# Mutating a minibinder against an archaeal acetate--CoA ligase

The target was the alpha subunit of acetate--CoA ligase [ADP-forming] II from Archaea, possibly just one domain of it.

Target sequence: MNVAVIGASADRKKYGNKAVRAWIAAGHSVYPVNPKENEIEGIRCYKSISEIPVNVDVATLYLPPSAAVLALDQIAEKKVGLVYVNPGVESPELSAKGKTLKLRLINACSILAAGQDPEKL

Starting binder, 93 residues: NNNWLSEFANEPVYMDDDDLEYVLALAEAMLKRVRRYEDGKISAEEAKEMIRRYEDNVAYLKRVKADDPEKVESIIEKYKEAIEILRKILAKQ

A model of the two together, with the target as the first chain:
Amino acid sequence: MNVAVIGASADRKKYGNKAVRAWIAAGHSVYPVNPKENEIEGIRCYKSISEIPVNVDVATLYLPPSAAVLALDQIAEKKVGLVYVNPGVESPELSAKGKTLKLRLINACSILAAGQDPEKL
Amino acid sequence: NNNWLSEFANEPVYMDDDDLEYVLALAEAMLKRVRRYEDGKISAEEAKEMIRRYEDNVAYLKRVKADDPEKVESIIEKYKEAIEILRKILAKQ
Repeated sequence: MNVAVIGASADRKKYGNKAVRAWIAAGHSVYPVNPKENEIEGIRCYKSISEIPVNVDVATLYLPPSAAVLALDQIAEKKVGLVYVNPGVESPELSAKGKTLKLRLINACSILAAGQDPEKL
Repeated sequence: NNNWLSEFANEPVYMDDDDLEYVLALAEAMLKRVRRYEDGKISAEEAKEMIRRYEDNVAYLKRVKADDPEKVESIIEKYKEAIEILRKILAKQ
């Protein structure tokens, strides 16, 4: 699958970096998104999900709740099939907006969903 | 009408400087994309839907409490410019 890691990080201690490594280890094509980075874990990093040149099957959010609410518009425009809302990203506003946009949001750790152990990354 | 904003209209929205930088980058990417639509490659239904979404985002952004209110206004102005472009596209339909 094509997986967008939204709020990816160059800091290997942060979950936004561990998620990039986890989804690669699970055998997926990974597209990090962070407007402040050109490259993460040796992979081209995109300024927005809109710039990813392929269809995105899964998006995983590693943003603060307030910024995540605004990120949903581009996720909906990209027609992403599934969105993981990781711990610390959830908010009632995010869930309500996701329903309005008809997005499939799953409140879960996407690293565990990829079959990886966050403690070993 | 499933307007997610009306449920939370009285709740404050807090953003720090790092949040605002990310949100500004989202708005810049959005506006760059919308400016390309002047070549007439968007349907009337798509343009109407985008206007609704961006108007909702303007209303949301007006609730933001941040250390840099000028940056919040800059982000709002990018959404307003995108709305104006889309409205001009609709007017040519």

The site centered on the target helix running from S66 to E77, where exposed V69 and L70 lay near the acidic D73 and E77. Loop residues P35, K36, L63 and P64 flanked one side, and a helix carrying E93, K97 and L101 the other. The binder met it mainly with helices 2 and 3.

All structures and binding effects here were computed, and none was measured in a lab. Each design was made from, and compared with, the best one so far, called the template.

## F8→A and M30→P

Binder F8, in helix 1, packed against target P92 and E93, while M30 in helix 2 grazed target Q74. The double mutant came out behind in the prediction. A8 reached only E93, and binder Y14 and Y60 lost their hydrogen bonds to target S66. Either the missing ring or a helix-straining proline could have been responsible.

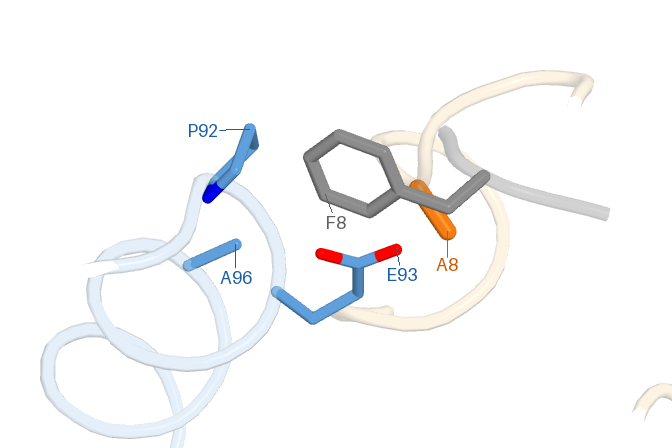
F8→A beside target P92, E93 and A96, with the old side chain gray, the new one orange and target residues blue. Throughout, dashed lines are the polar contacts of just the one model drawn; the description keeps to bonds found in a majority of the models.

## V23→T and N57→Y

V23 in helix 2 rested on target A67 and L70. N57 in helix 3 also touched L70 and hydrogen-bonded to target D73 and K97. By the model, this design was far less likely to bind. It had no reliable pose, so a hydroxyl on a greasy patch and a bulky ring in a tight spot were only possible explanations.

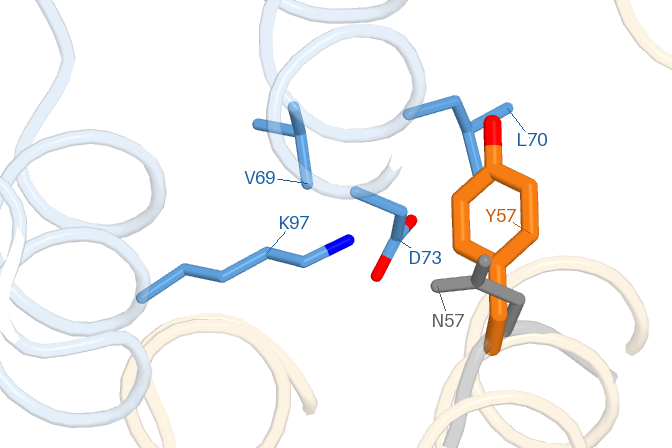
N57→Y laid onto the earlier design's pose, with target V69, L70, D73 and K97.

## R63→K and Y79→E

Binder R63 in helix 3 formed a salt bridge with target E93, whereas Y79 in helix 4 had no lasting target contact. The prediction put the pair behind. Neither new residue held on to the target, and binder Y60 lost its bond to S66. The shorter lysine may have missed E93, though Y79→E could have disturbed the fold.

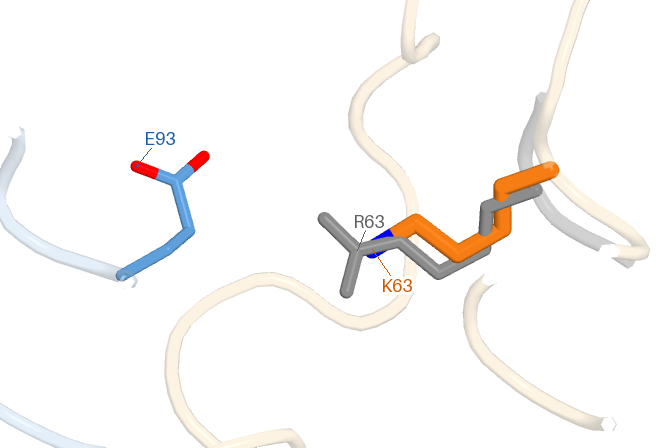
R63→K beside target E93.

## R33→Y

R33 in binder helix 2 formed a salt bridge with target E77. The tyrosine design came out ahead in the prediction and became the template. Y33 packed on target S50, and neighboring binder K32 gained a salt bridge to target E51, although Y14 lost its bond to S66. Anchoring this edge of the site was apparently worth more than the old charge pair.

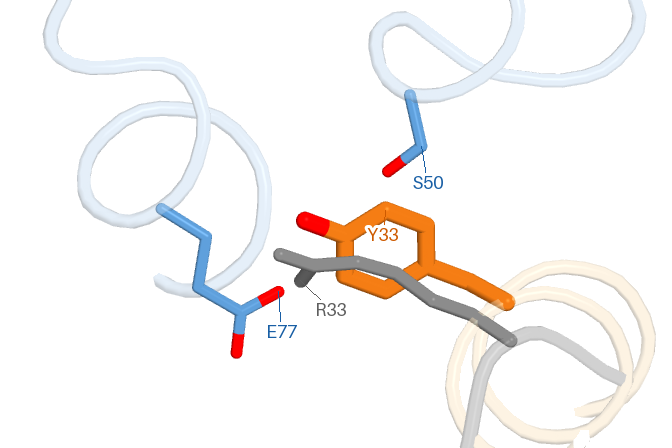
R33→Y with target S50 and E77.

## M30→A

Binder M30 only brushed target Q74. With alanine there, binding was much less likely, by the model. A30 still brushed Q74, but binder Y33 left target S50 and Y60 lost its bond to S66. Methionine may have been supporting the surrounding helices, since its own contact hardly explained the drop.

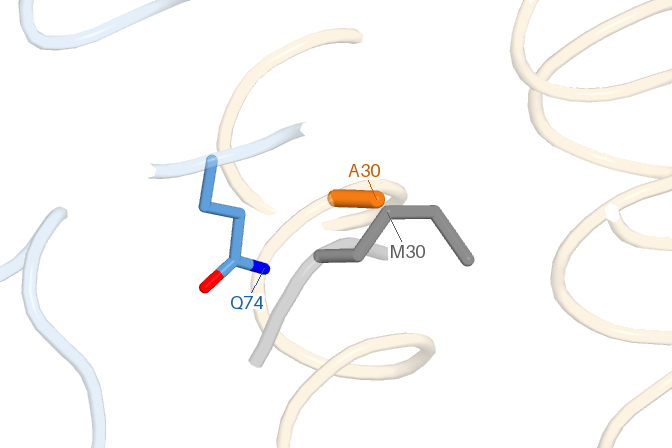
M30→A beside target Q74.

## K32→R and R53→E

Binder K32 paired with target E51, and R53 in helix 3 leaned on target L101. Together the mutations fell behind in the prediction. R32 kept the salt bridge and E53 kept L101, but the new carboxylate sat close to target D73, and binder Y33 lost S50. Charge repulsion was a plausible cause, though it was not isolated.

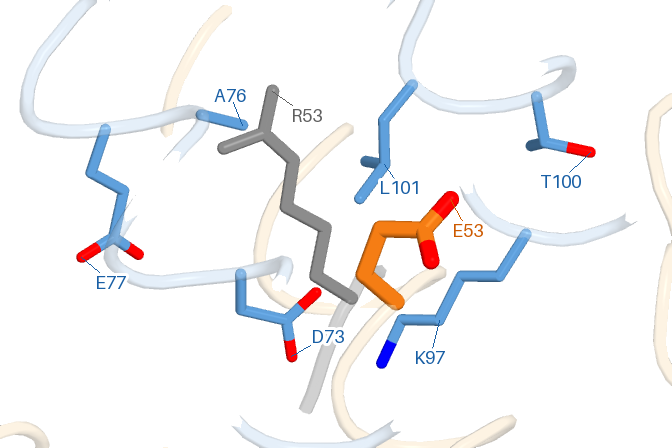
R53→E with target D73, E77, K97 and L101.

## Y22→L

Y22 in helix 2 covered target G7, P35 and L63. The model rated the leucine version less likely to bind. L22 kept P35 and L63 and added P64 and A67, but lost G7, while binder Y60's bond to S66 disappeared. A broad ring probably fitted these loops better than a branched chain.

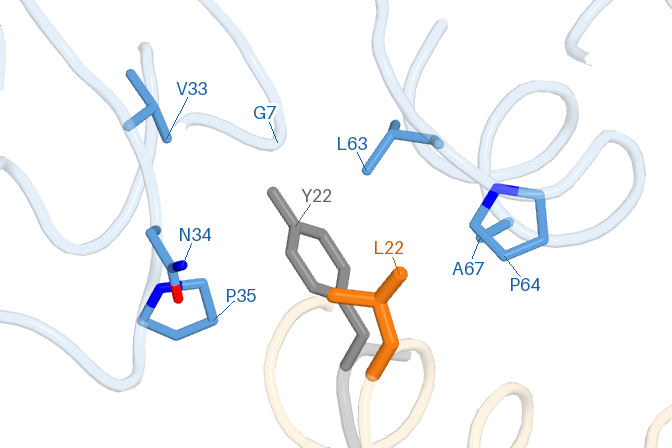
Y22→L among target G7, P35, L63, P64 and A67.

## A29→G and R53→S

A29 in helix 2 lightly touched target S48, and binder R53 lay against target L101. This design finished far behind in the prediction. G29 made only glancing contacts, and S53 traded L101 for a hydrogen bond to target D73. Binder K32, Y33 and Y60 lost their links to E51, S50 and S66. A looser helix, a shortened side chain or both may have unsettled the interface.

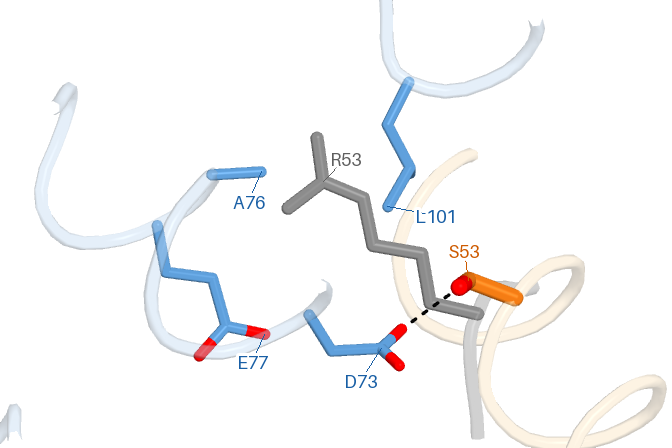
R53→S with target D73, E77 and L101.

## R53→H

Binder R53, with its contact to target L101, was next changed alone. Histidine left the design less likely to bind, by the model. H53 still packed on L101, but binder Y60 lost its bond to S66. A short, mostly neutral ring presumably suited nearby target D73 and E77 less well than a long cation.

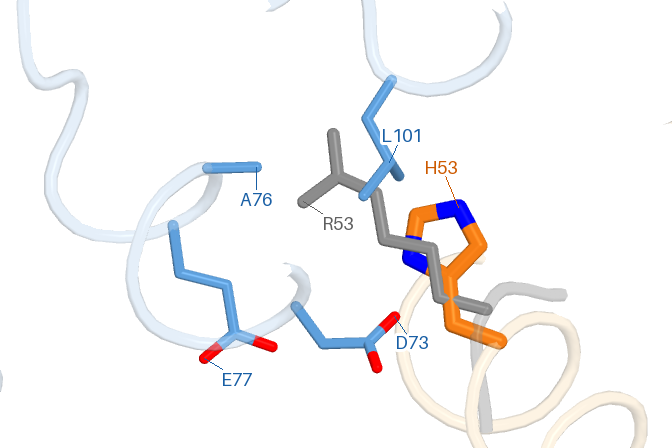
R53→H with target D73, E77 and L101.

## Y60→V

Y60 in helix 3 packed on target V69, L70 and E93 and hydrogen-bonded to the backbone of S66. Valine put the design far behind in the prediction. V60 touched only L70, and binder K32 and Y33 lost their partners, despite small gains elsewhere. Tyrosine seemed to supply both hydrophobic cover and a well-placed hydroxyl.

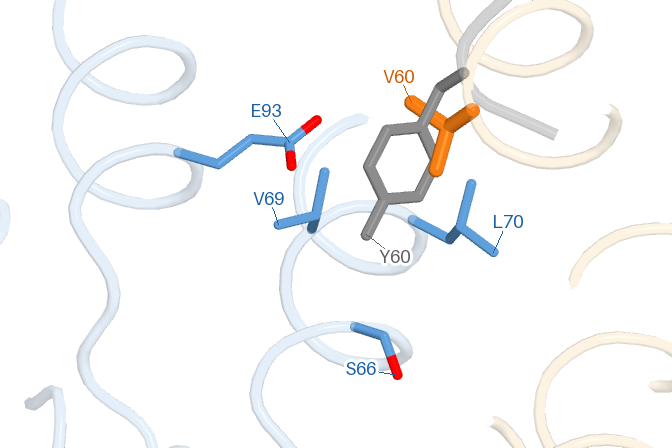
Y60→V with target S66, V69, L70 and E93.

## M50→K

M50 in helix 3 packed against target E77. According to the model, the lysine design was less likely to bind. K50 did form a salt bridge with E77, but binder Y60 lost its bond to S66. An exposed charge pair may not have repaid the loss of methionine's packing.

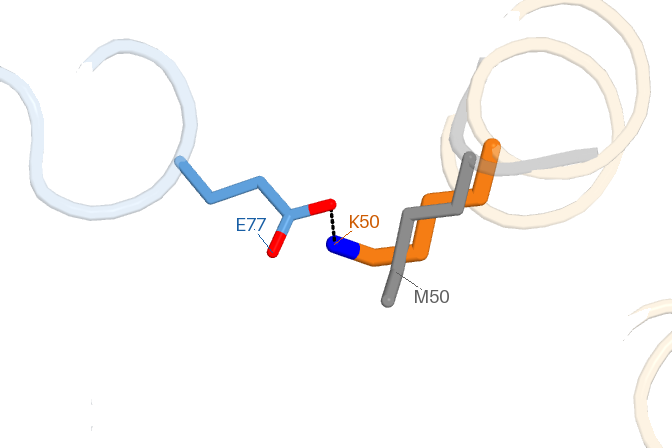
M50→K beside target E77.

## Y22→W and A29→G

Binder Y22 sat on target G7, P35 and L63, and A29 skimmed S48. The design came out about level in the prediction, so the template stayed. W22 kept those contacts and added target N34 and P64, while G29 still skimmed S48. Glycine's helix penalty might have canceled a gain from the larger ring, or both mutations might have been neutral.

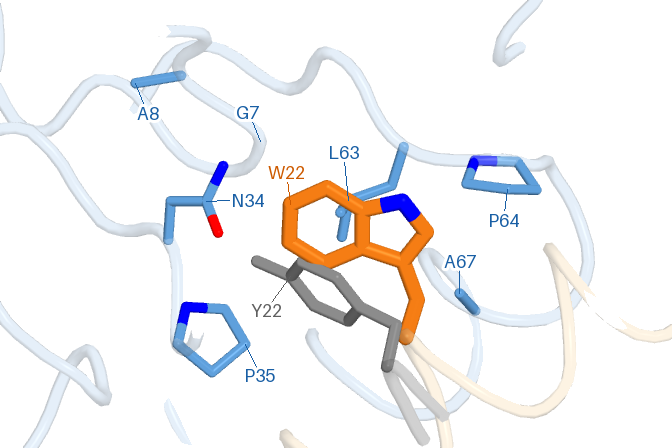
Y22→W among target G7, N34, P35, L63 and P64.

## M15→R

M15, in the loop before helix 2, rested on target S66. Arginine made binding far less likely, by the model. R15 found no steady partner, and binder Y33, Y60 and R63 lost their links to target S50, S66 and E93. Methionine may have helped seat this end of the binder.

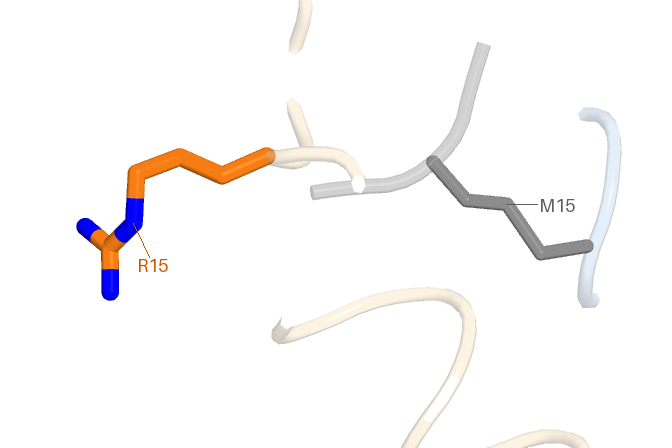
M15→R with the old binder laid onto the new pose, and no target residue close enough to be drawn.

## N57→S

Binder N57 touched target L70 and hydrogen-bonded to D73 and K97. Serine moved the design ahead in the prediction, making it the new template. S57 kept only the D73 bond, but binder R53 gained packing and a salt bridge with target E77, and Y54 packed on D73. The smaller residue probably let helix 3 settle against the acidic patch.

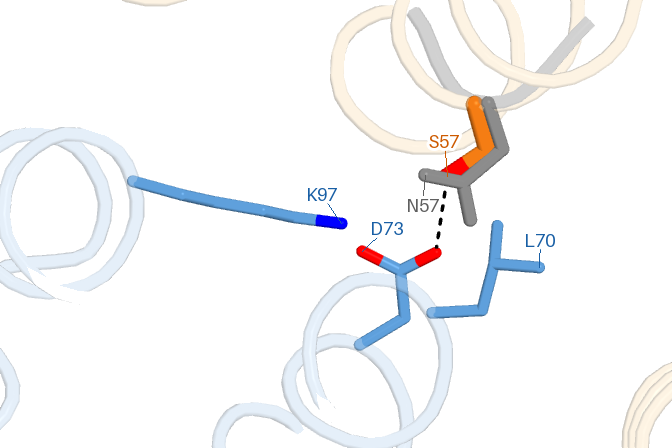
N57→S with target L70, D73 and K97.

## Y22→W and L26→I

In this template, binder Y22 touched target P35 and L63. L26, a turn along helix 2, packed on target L70 and A71 and made a backbone hydrogen bond to Q74. The combination was more likely to bind, by the model, and was carried forward. W22 added G7 and P64, I26 gained A67 but lost the Q74 bond, and binder M30 now packed on Q74. Fuller hydrophobic packing was the likely reason, though neither mutation was tested alone.

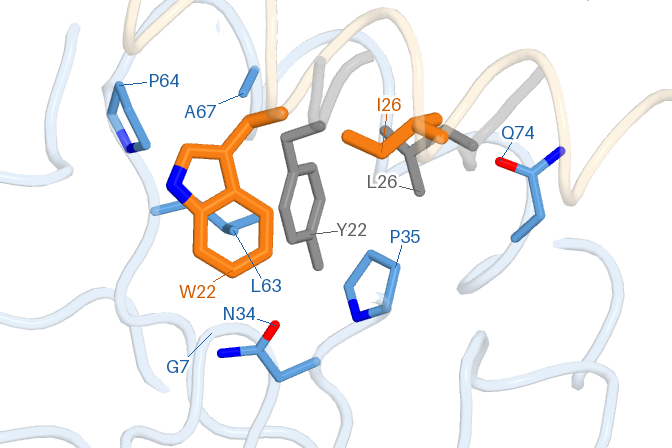
Y22→W and L26→I with target G7, P35, L63, P64, A67 and Q74.

## Y60→L

Binder Y60 still bonded to target S66 and covered V69, L70 and E93. The prediction placed leucine far behind. L60 merely grazed V69 and L70, binder L61 came off L70, and binder E11 ended up near the like-charged target E93. As with valine, hydrophobicity alone seemed unable to replace tyrosine's reach and hydroxyl.

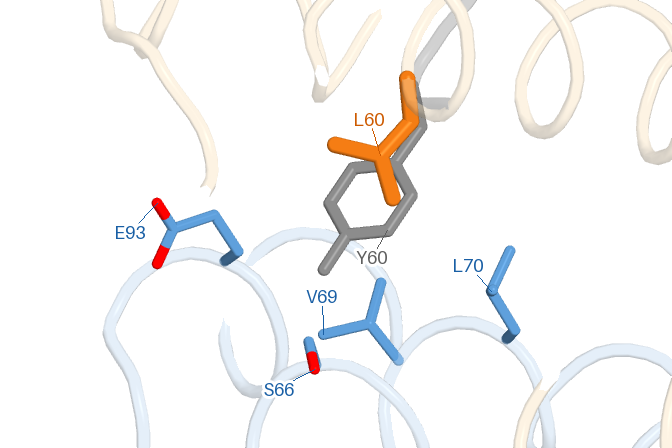
Y60→L with target S66, V69, L70 and E93.

## M15→R and R63→P

Binder M15 lay on target S66, and R63 paired with target E93. This design was much less likely to bind, by the model. R15 packed on and hydrogen-bonded to S66 this time, but P63 had no stable contact and binder Y60 lost its S66 bond. Proline removed a salt bridge and may have distorted helix 3, but R15 had already fared badly alone.

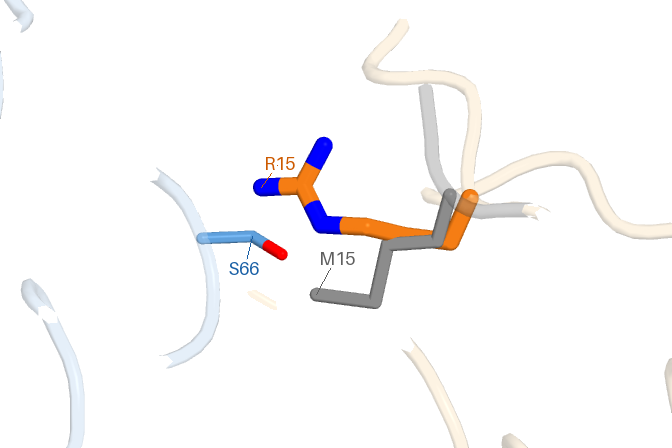
M15→R beside target S66.

## R53→K

By now binder R53 packed on target D73, E77 and L101, with a salt bridge to E77. Lysine came out roughly even in the prediction, and the template kept arginine. K53 reproduced all those contacts, suggesting that length and positive charge were what mattered.

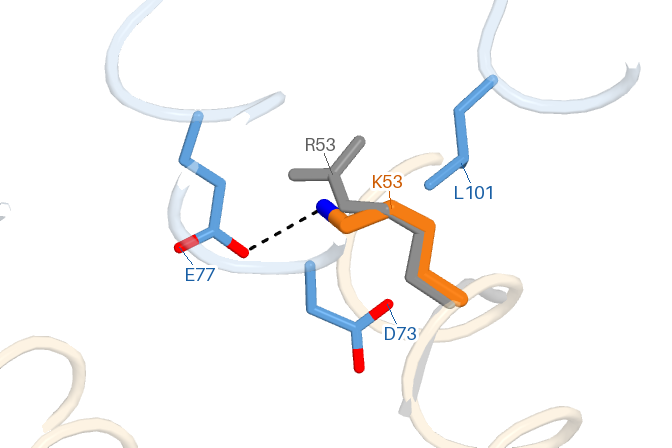
R53→K with target D73, E77 and L101.

## L61→Y

L61 in helix 3 packed on target L70. With tyrosine, the design dropped far behind in the prediction. Y61 still touched L70, but binder I26, M30 and R53 lost contact with target A71, Q74 and D73, respectively. The larger ring probably wedged the central helices out of position.

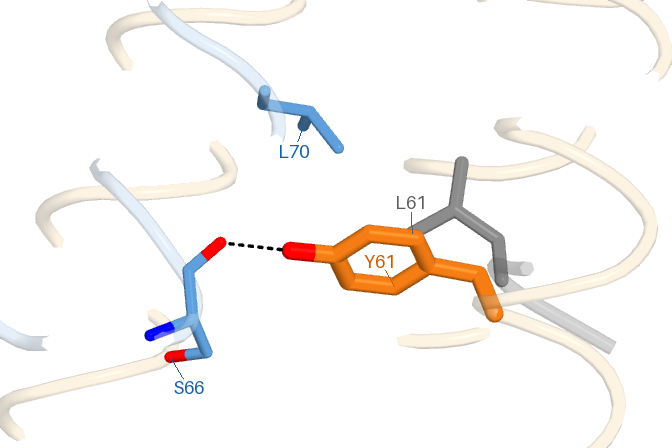
L61→Y with target S66 and L70.

## What the predictions favored

The best design combined R33→Y, N57→S, Y22→W and L26→I. It had a confidently modeled interface and came out far ahead of the start in the prediction.

Final binder: NNNWLSEFANEPVYMDDDDLEWVLAIAEAMLKYVRRYEDGKISAEEAKEMIRRYEDSVAYLKRVKADDPEKVESIIEKYKEAIEILRKILAKQ

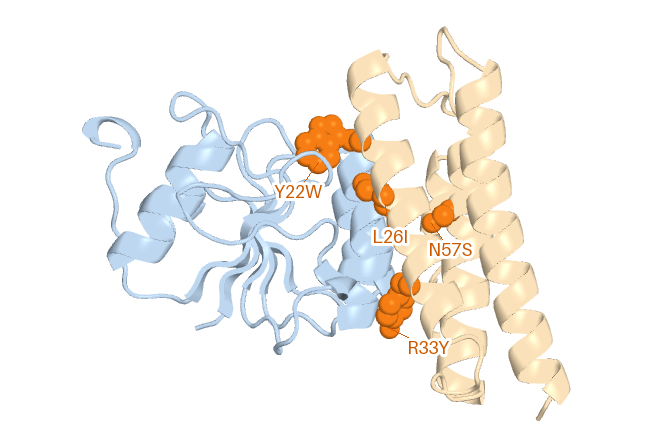
The final complex, with the target pale blue, the binder pale orange and side chains that differ from the start as orange spheres.

The predictions favored a hydrophobic center, with binder V23, I26 and L61 around target L70 and a large aromatic at binder position 22 against P35 and L63. Binder Y60 looked especially important, as its bond to target S66 vanished in many designs that fell behind.

Facing target D73 and E77, the model preferred a small polar residue at binder position 57 and arginine or lysine at 53. At the edges, the best design had binder Y33 on target S50, K32 paired with E51 and R63 with E93, and it retained methionines at 15, 30 and 50.

The mutations to avoid, by the model, were aliphatic replacements at binder position 60, a bulky ring at 61, alanine at 30 and arginine at 15. Helical prolines and an acid at 53 also looked unfavorable, though they were only tried alongside other mutations.